The target was a polyketide cyclase/dehydrase from Glycomycetaceae. The site addressed by the binder, a 64-residue helical miniprotein, combined helices, strands and loops rich in aromatic side chains.

Target sequence: MKPKFEATAILELPLAQAEAAILDVRTGPPGQGHVWLLGDTTGAVTGGPQRFTAMLGNYRLTVDVDRERRTIATQGGWWYRGEYALEPAGPHTRVTHRVYNVAGPATRWGVPLANRLFIGFQAQTRASFADTVRDMGKRLGCRVSLPDPVAT

Starting binder: QDFDSVKDYVADVLLRVIDEDIINGNGKKYKELGLNSKEKILEYFEKHPDEVKKAYEEVMKEYQ

In silico complex, binder last:
């Protein structure tokens, strides 16, 4: 399946440290479960060791962690699957974000229609990715670099 | 497939798309426009009937 969105960034931090934080998922009831990627808004976390269910307010998200591939993905109940992949970039870490439309064939057209009518999905997703990467840098105490949109 | 006959269903699908976009942090513009309600989506359809019908038909051709 081809992603609807793909972008990369550099975290000026060793891969092992980025991986330990970004892929951090721990089960627990509300207040004790943890998904580092989702931050302070994470509620209860159940499941594992690779597929978890996390609560974000009233919403139930699937969280998939693959430590061999160094990926973490969050998926809503219908169409949105967002993935972060980590790989070395010299002494630093390359973070790649990919968004997939995983709706079934009967409703997969909904995302392109919404994007055509209301707002640019690419521009919104790129802005959200930039905000997420900057937050990662702040939380990890490292500089971040965002590539030009064309490079991705 | 004729858009007028499926208009209500299309609004339901778009609402669900928007709701998941909001969950994933992409929904600021939708919230500002009030498009996170079915009533407002249907109102948008009424205000822009030719544009919406054309977009639906073009998208459905790509996803057939």
């Amino acid at each position: 399946m081809k992603p609807k969105f793909e972008a990369t960034a550099i975290l000026e931090l060793p891969l092992a440290q980025a991986e330990a934080a970004i892929l951090d998922v721990r089960t627990g009831p509300p207040g004790q479960g943890h998904v580092w990627l989702l931050g302070d808004t994470t509620g209860a976390v159940t499941g594992g060791p690779q597929r978890f269910t996390a609560m974000l307010g009233n919403y139930r998200l699937t969280v998939d962690v693959d430590r061999e591939r160094r990926t973490i993905a969050t998926q809503g109940g219908w169409w949105y699957r967002g993935e972060y992949a980590l790989e070395p970039a010299g002494p630093h870490t390359r973070v790649t974000h990919r968004v997939y439309n995983v709706a079934g064939p009967a409703t997969r057209w909904g995302v392109p229609l919404a994007n055509r009518l209301f707002i640019g999905f690419q521009a919104q997703t790129r802005a959200s990715f930039a905000d997420t990467v900057r937050d990662m840098g702040k939380r990890l105490g490292c500089r971040v670099s965002l590539p030009d949109p064309v490079a991705t | 497939q004729d858009f007028d006959s499926v208009k209500d269903y299309v609004a339901d699908v778009l609402l669900r798309v928007i709701d998941e976009d909001i969950i994933n942090g992409n929904g600021k513009k939708y919230k500002e426009l009030g498009l996170n309600s079915k009533e407002k989506i249907l109102e948008y359809f009424e205000k822009h009937p030719d544009e919406v019908k054309k977009a639906y038909e073009e998208v459905m051709k790509e996803y057939q």

The binder's first helix lay along the target's Trp78, Trp79 and Trp109, while its later helices met target Arg116, Leu117 and Phe118. All structures and outcomes described here were computed, and none was verified experimentally. Each mutant carried substitutions in the binder and was compared with the baseline, the best design up to that point.

The first mutant, Phe45→Met, replaced a third-helix ring that only grazed target Leu117. It was predicted to bind more weakly. Methionine kept no persistent contact with the target, and the ring may have helped support the binder's own fold.

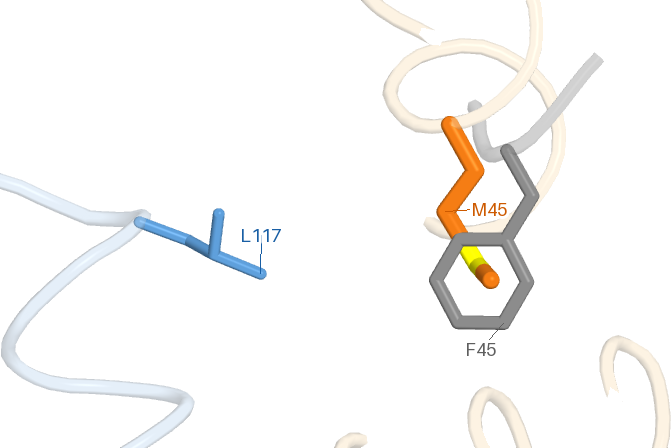
Phe45→Met near target Leu117, with the old side chain gray, the new one orange and target residues blue. In every panel, a dashed line is a polar contact in that particular model; the text counts only contacts that most of the models share.

Glu20→Leu altered a first-helix residue that nestled against target Gly76, Trp78 and Trp79 and hydrogen-bonded to the backbone from Gly77 to Tyr80. Predicted binding was far weaker, and the binder could not be placed reliably. Leucine has no means of accepting hydrogen bonds from that loop through its side chain.

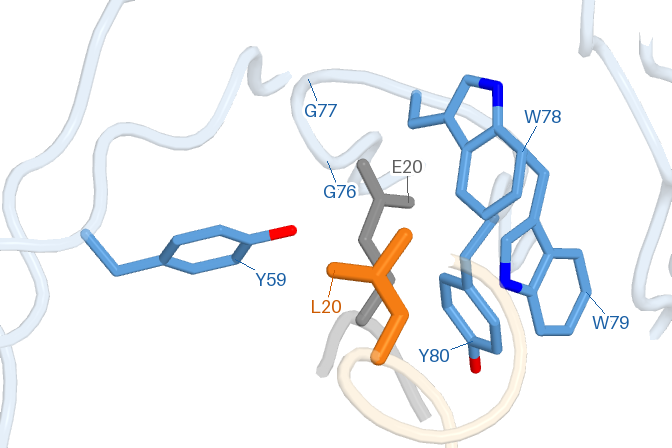
Glu20→Leu beside target Tyr59 and Gly76 to Tyr80.

Ile18→Val and Tyr44→His came together. Both original residues touched target Phe118, and the tyrosine also hydrogen-bonded to the backbone of target Leu117. Predicted binding was essentially unchanged. Histidine preserved the tyrosine's interactions, and although valine lost steady contact, binder Ile41 now reached the phenylalanine, perhaps compensating.

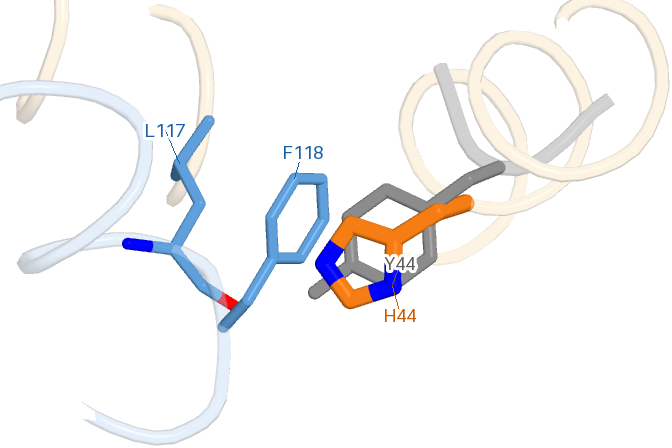
Tyr44→His beside target Leu117 and Phe118.

Glu20→Gln exchanged the carboxylate bound to the target's Gly77–Tyr80 backbone for an amide of similar size. This mutant was predicted to bind much more weakly, with no dependable pose. Shape alone was evidently insufficient: backbone NH groups probably favored a charged group with both oxygens able to accept hydrogen bonds.

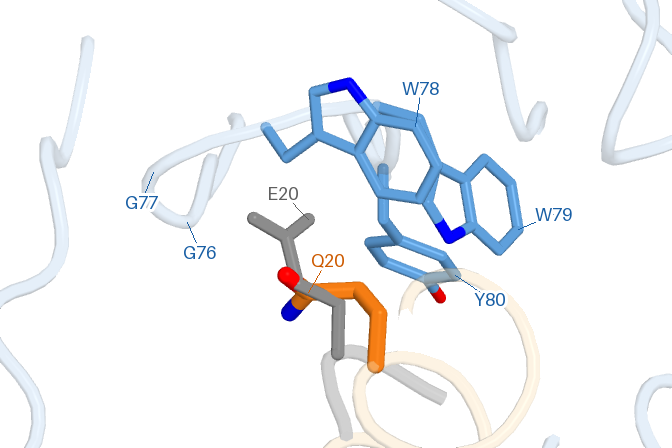
Glu20→Gln beside target Gly76 to Tyr80.

Val10→Leu and Ile23→Thr changed first-helix residues resting on target Trp109 and Tyr59, respectively. The pair was predicted to bind far more weakly and yielded no trustworthy arrangement. Crowding by leucine or the polarity of threonine could have contributed, but their effects were not separated.

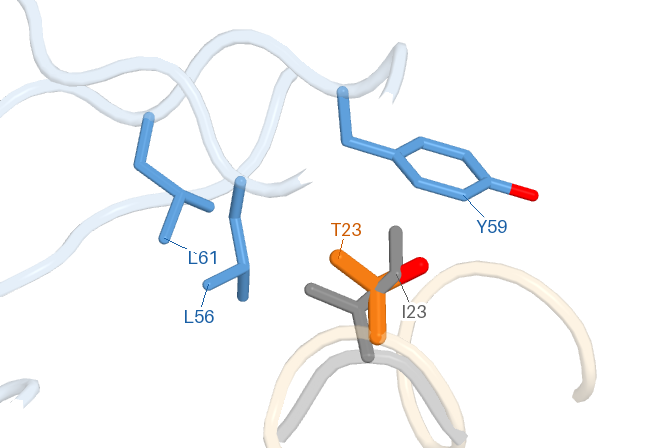
Ile23→Thr near target Leu56, Tyr59 and Leu61.

Near the end of the first helix, Asn24→Leu replaced an amide lying against target Tyr80. The mutant was predicted to bind more tightly and became the baseline. Leucine touched both Tyr59 and Tyr80 of the target, and its backbone hydrogen-bonded to the latter. A nonpolar side chain probably suited these rings better, outweighing a lost bond between binder Gly25 and target Ser128.

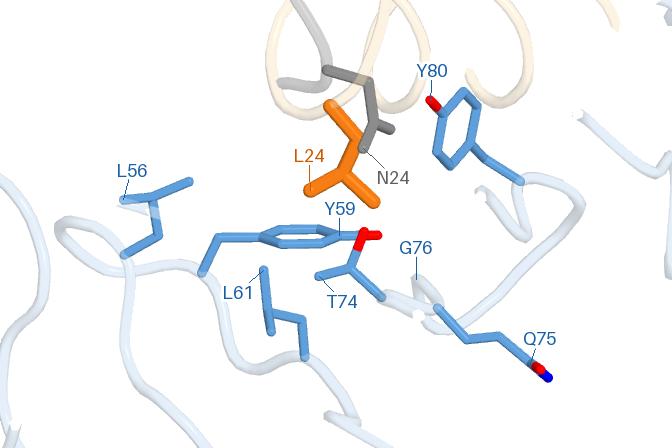
Asn24→Leu among target Leu56, Tyr59, Leu61 and Tyr80.

Glu51→Gly removed a fourth-helix side chain at the fringe of target Leu117. Predicted binding stayed about level, and the baseline was retained. Glycine remained just as peripheral, suggesting that the glutamate contributed little.

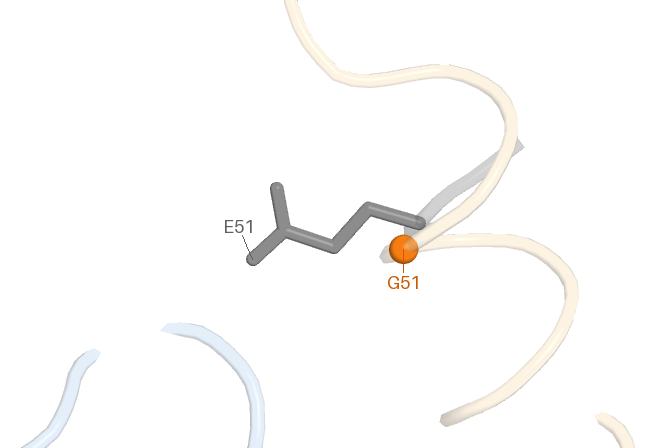
Glu51→Gly, with no target residue close enough to be drawn.

Ile23→Ala shortened the side chain resting on target Tyr59. It made no appreciable difference to predicted binding and was not adopted. Alanine still reached the ring, so bulk seemed unnecessary here.

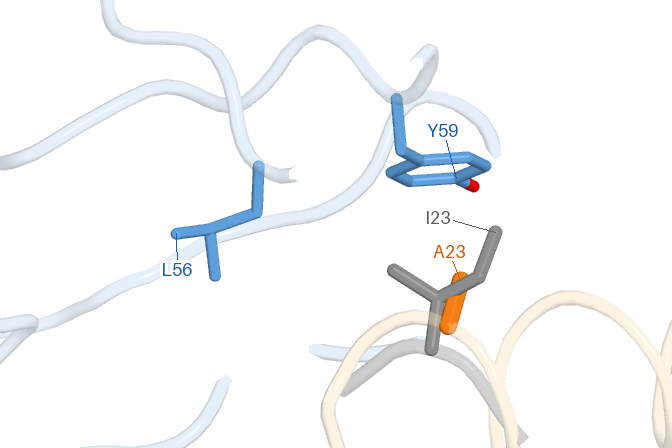
Ile23→Ala near target Leu56 and Tyr59.

Glu20→Arg reversed the charge of the loop-binding residue, which in this baseline also hydrogen-bonded to target Tyr59. Binding was predicted to be far weaker, and no credible pose emerged. Arginine, a bulky hydrogen-bond donor, was presumably mismatched to a site that needed an acceptor.

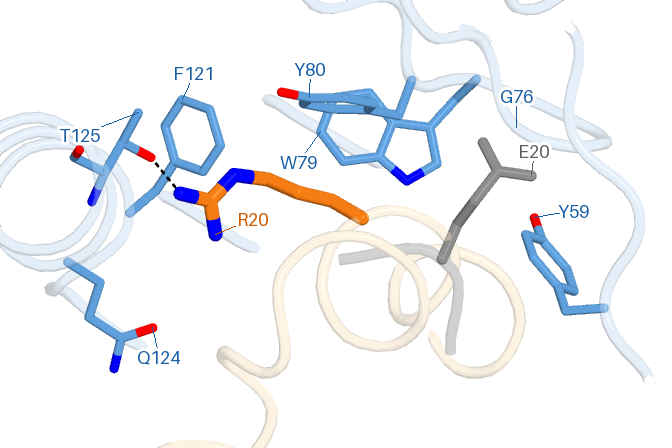
Glu20→Arg near target Tyr59, Gly76, Trp79 and Tyr80.

Asn26→Lys changed the loop after the first helix, where asparagine touched target Gln124 and hydrogen-bonded to target Thr125 and the Phe121 backbone. The mutant was predicted to bind more tightly and was carried forward. Those interactions gave way to a bond from the lysine's backbone to target Ser128, while binder Tyr30 met target Gln124. The loop may have settled more comfortably, though the contacts did not clearly explain the gain.

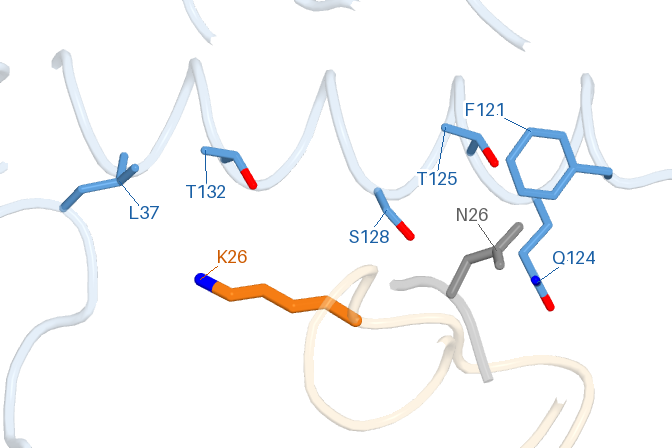
Asn26→Lys near target Phe121, Gln124, Thr125 and Ser128.

Glu51→Lys placed a positive charge where glutamate had skimmed target Leu117. Weaker binding was predicted. Lysine touched that leucine and hydrogen-bonded to its backbone, but binder Val17, Leu24 and Lys26 lost contacts with target Trp79, Tyr59 and Ser128, respectively. Since glycine had been tolerated, the cost probably came from introducing lysine, which may have shifted the binder.

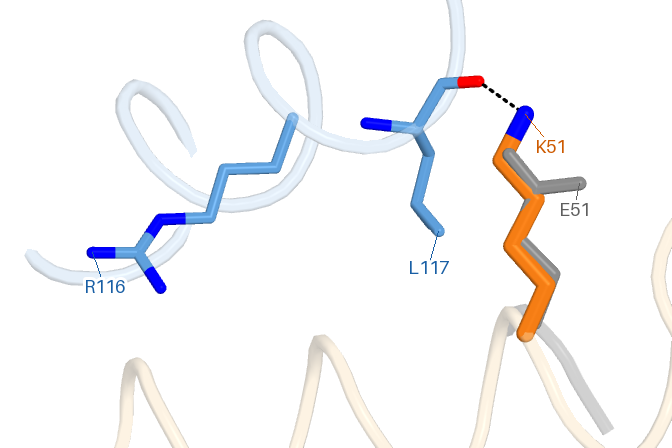
Glu51→Lys near target Arg116 and Leu117.

In the second helix, Leu33→Arg replaced a nonpolar contact with target Ile119. The mutant was predicted to bind about as well as the baseline and was set aside. Arginine instead hydrogen-bonded to the backbone of target Phe118, apparently an even trade.

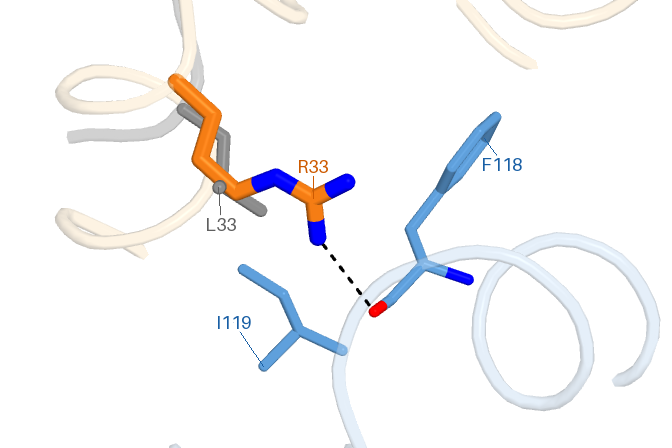
Leu33→Arg beside target Phe118 and Ile119.

Glu20→Pro was paired with Glu58→Asp, altering both the residue bound to the target's Gly77–Tyr80 loop and a fourth-helix salt bridge to target Arg116. Predicted binding fell sharply. Aspartate preserved the bridge, whereas proline touched only target Tyr59. Given the earlier substitutions at position 20, loss of the loop bonds was the likelier cause, perhaps compounded by proline straining the helix.

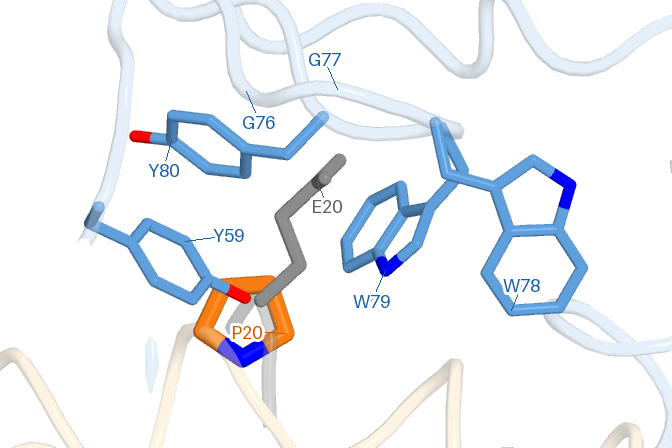
Glu20→Pro beside target Tyr59 and Gly76 to Tyr80.

Asp21→Asn neutralized a first-helix residue that touched target Trp79 and hydrogen-bonded to target Gln124. It was predicted to bind more weakly. Asparagine stayed against the tryptophan but lost the hydrogen bond, plausibly because an amide is a poorer acceptor than a carboxylate.

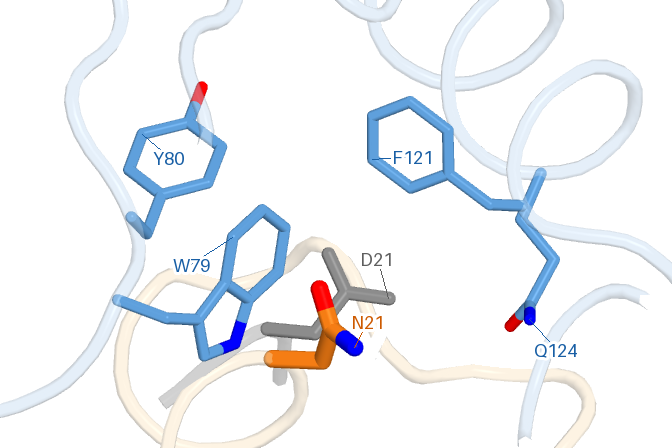
Asp21→Asn near target Trp79, Tyr80, Phe121 and Gln124.

Glu20→Ser and Leu24→Gly trimmed the loop-binding glutamate and the leucine lying against target Tyr59, Leu61 and Tyr80. Much weaker binding was predicted. Serine only brushed target Trp78 and Trp79, and glycine left the leucine's partners behind. Both losses probably mattered, although their shares were unknown.

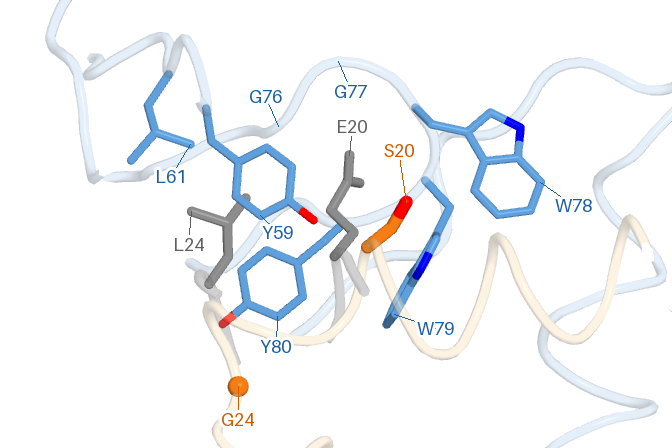
Glu20→Ser and Leu24→Gly near target Tyr59, Leu61 and Gly76 to Tyr80.

Tyr44→His returned alongside Val52→His. The tyrosine had touched target Phe118 and bonded to the Leu117 backbone, while the valine lay against that leucine. This pair was predicted to bind more weakly. Both histidines kept the side-chain contacts, but the hydrogen bond disappeared. That loss, or added polarity beside the leucine, may have been responsible.

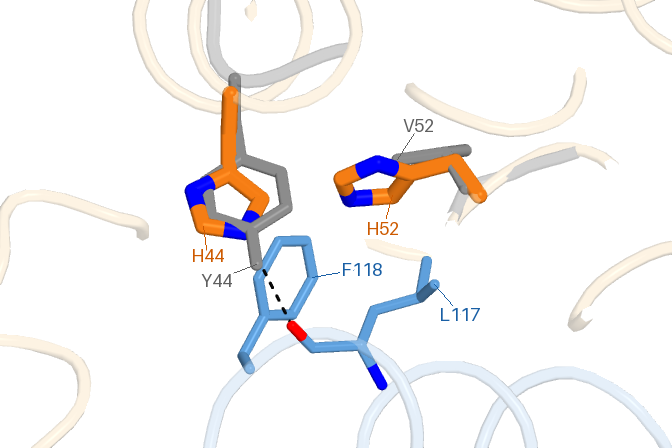
Tyr44→His and Val52→His beside target Leu117 and Phe118.

Gly25→Ala and Val59→Thr affected opposite ends of the interface. The glycine had scarcely reached target Tyr80 and Ser128, and the valine sat against target Trp109, Pro112 and Leu113. The mutant was predicted to bind more tightly and became the baseline. Alanine met Tyr80 and bonded through its backbone to Ser128. Threonine kept Trp109 and Leu113 and hydrogen-bonded to target Arg116, which also formed a salt bridge with binder Glu62. A steadier helix end or the new polar contacts could explain the gain, but neither substitution was tested alone.

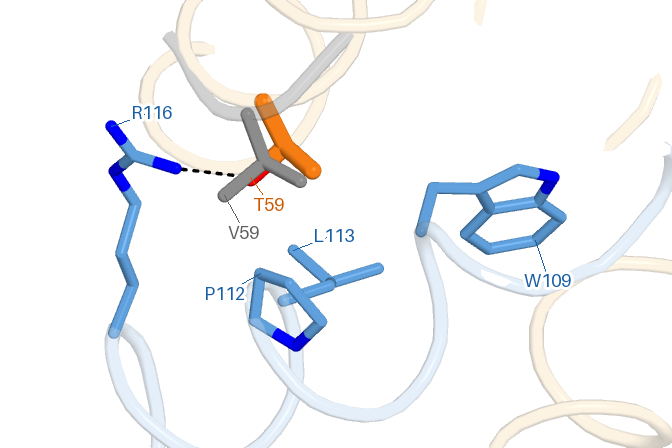
Val59→Thr among target Trp109, Pro112, Leu113 and Arg116.

Lys29→Phe changed a second-helix residue whose backbone hydrogen-bonded to target Gln124. Predicted binding weakened. The bond survived and the ring spread over target Phe118, Ile119 and Gly120, but binder Lys26 lost its bond to target Ser128, and binder Lys28 its salt bridge to target Asp131. The rigid ring may have displaced this segment.

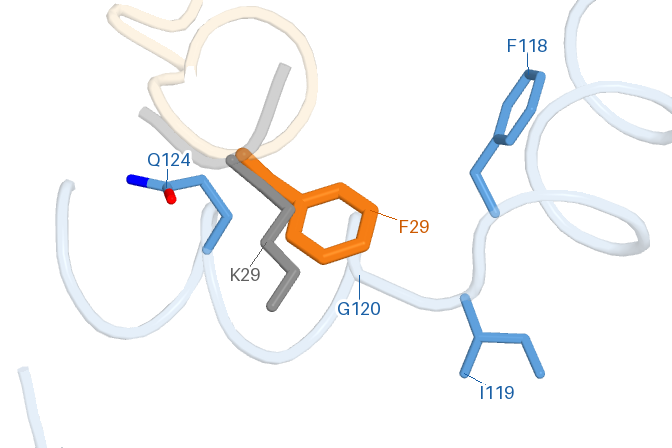
Lys29→Phe beside target Phe118, Ile119, Gly120 and Gln124.

Lys29→Arg and Ala55→Lys replaced that same partner of target Gln124 and an alanine touching target Arg116 and Leu117. Predicted binding was comparable to the baseline, which was kept. Arginine retained the backbone bond and reached target Ile119, while lysine held the alanine's contacts and bonded to the Arg116 backbone. These edge positions seemed to accommodate flexible, charged side chains without net benefit.

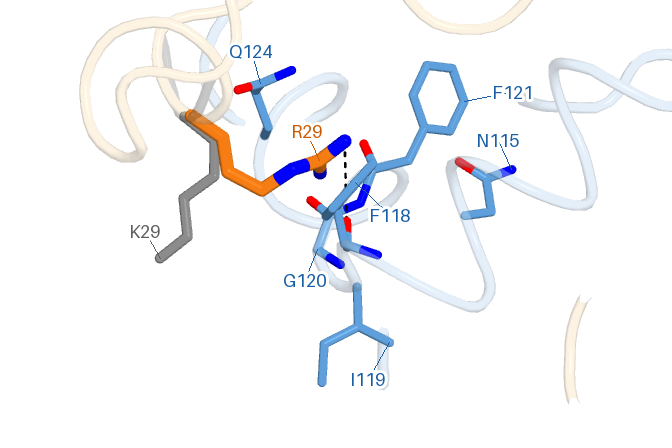
Lys29→Arg near target Phe118, Ile119 and Gln124.

The best design overall combined Asn24→Leu, Gly25→Ala, Asn26→Lys and Val59→Thr. It had a confidently modelled interface and was predicted to bind far more tightly than the starting binder.

Final binder: QDFDSVKDYVADVLLRVIDEDIILAKGKKYKELGLNSKEKILEYFEKHPDEVKKAYEETMKEYQ

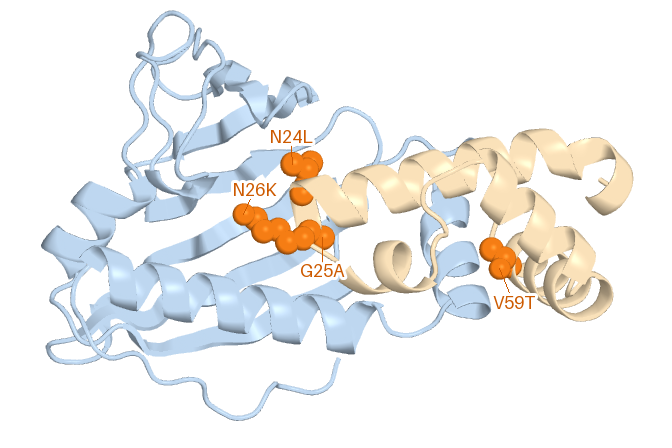
The final complex, with the target pale blue, the binder pale orange and the substituted side chains as orange spheres.

Above all, the predictions favored glutamate at binder position 20, facing the target's Gly77–Tyr80 backbone, since every mutant lacking it fared far worse. They also preferred aspartate at 21 for target Gln124, leucine at 24 for target Tyr59 and Tyr80, lysine at 26, and alanine at 25 together with threonine at 59. Binder Tyr9, Val10, Val13, Leu14, Val17 and Tyr63 supplied a largely nonpolar surface for target Trp79, Trp109 and their neighbors, while binder Tyr44 and Val52 covered target Leu117 and Phe118, although none was varied alone.

The predictions disfavored methionine at binder position 45, lysine at 51, phenylalanine at 29, and the pairings of Leu10 with Thr23 and His44 with His52. Extra contacts at the rim brought no predicted benefit when established interactions elsewhere were lost.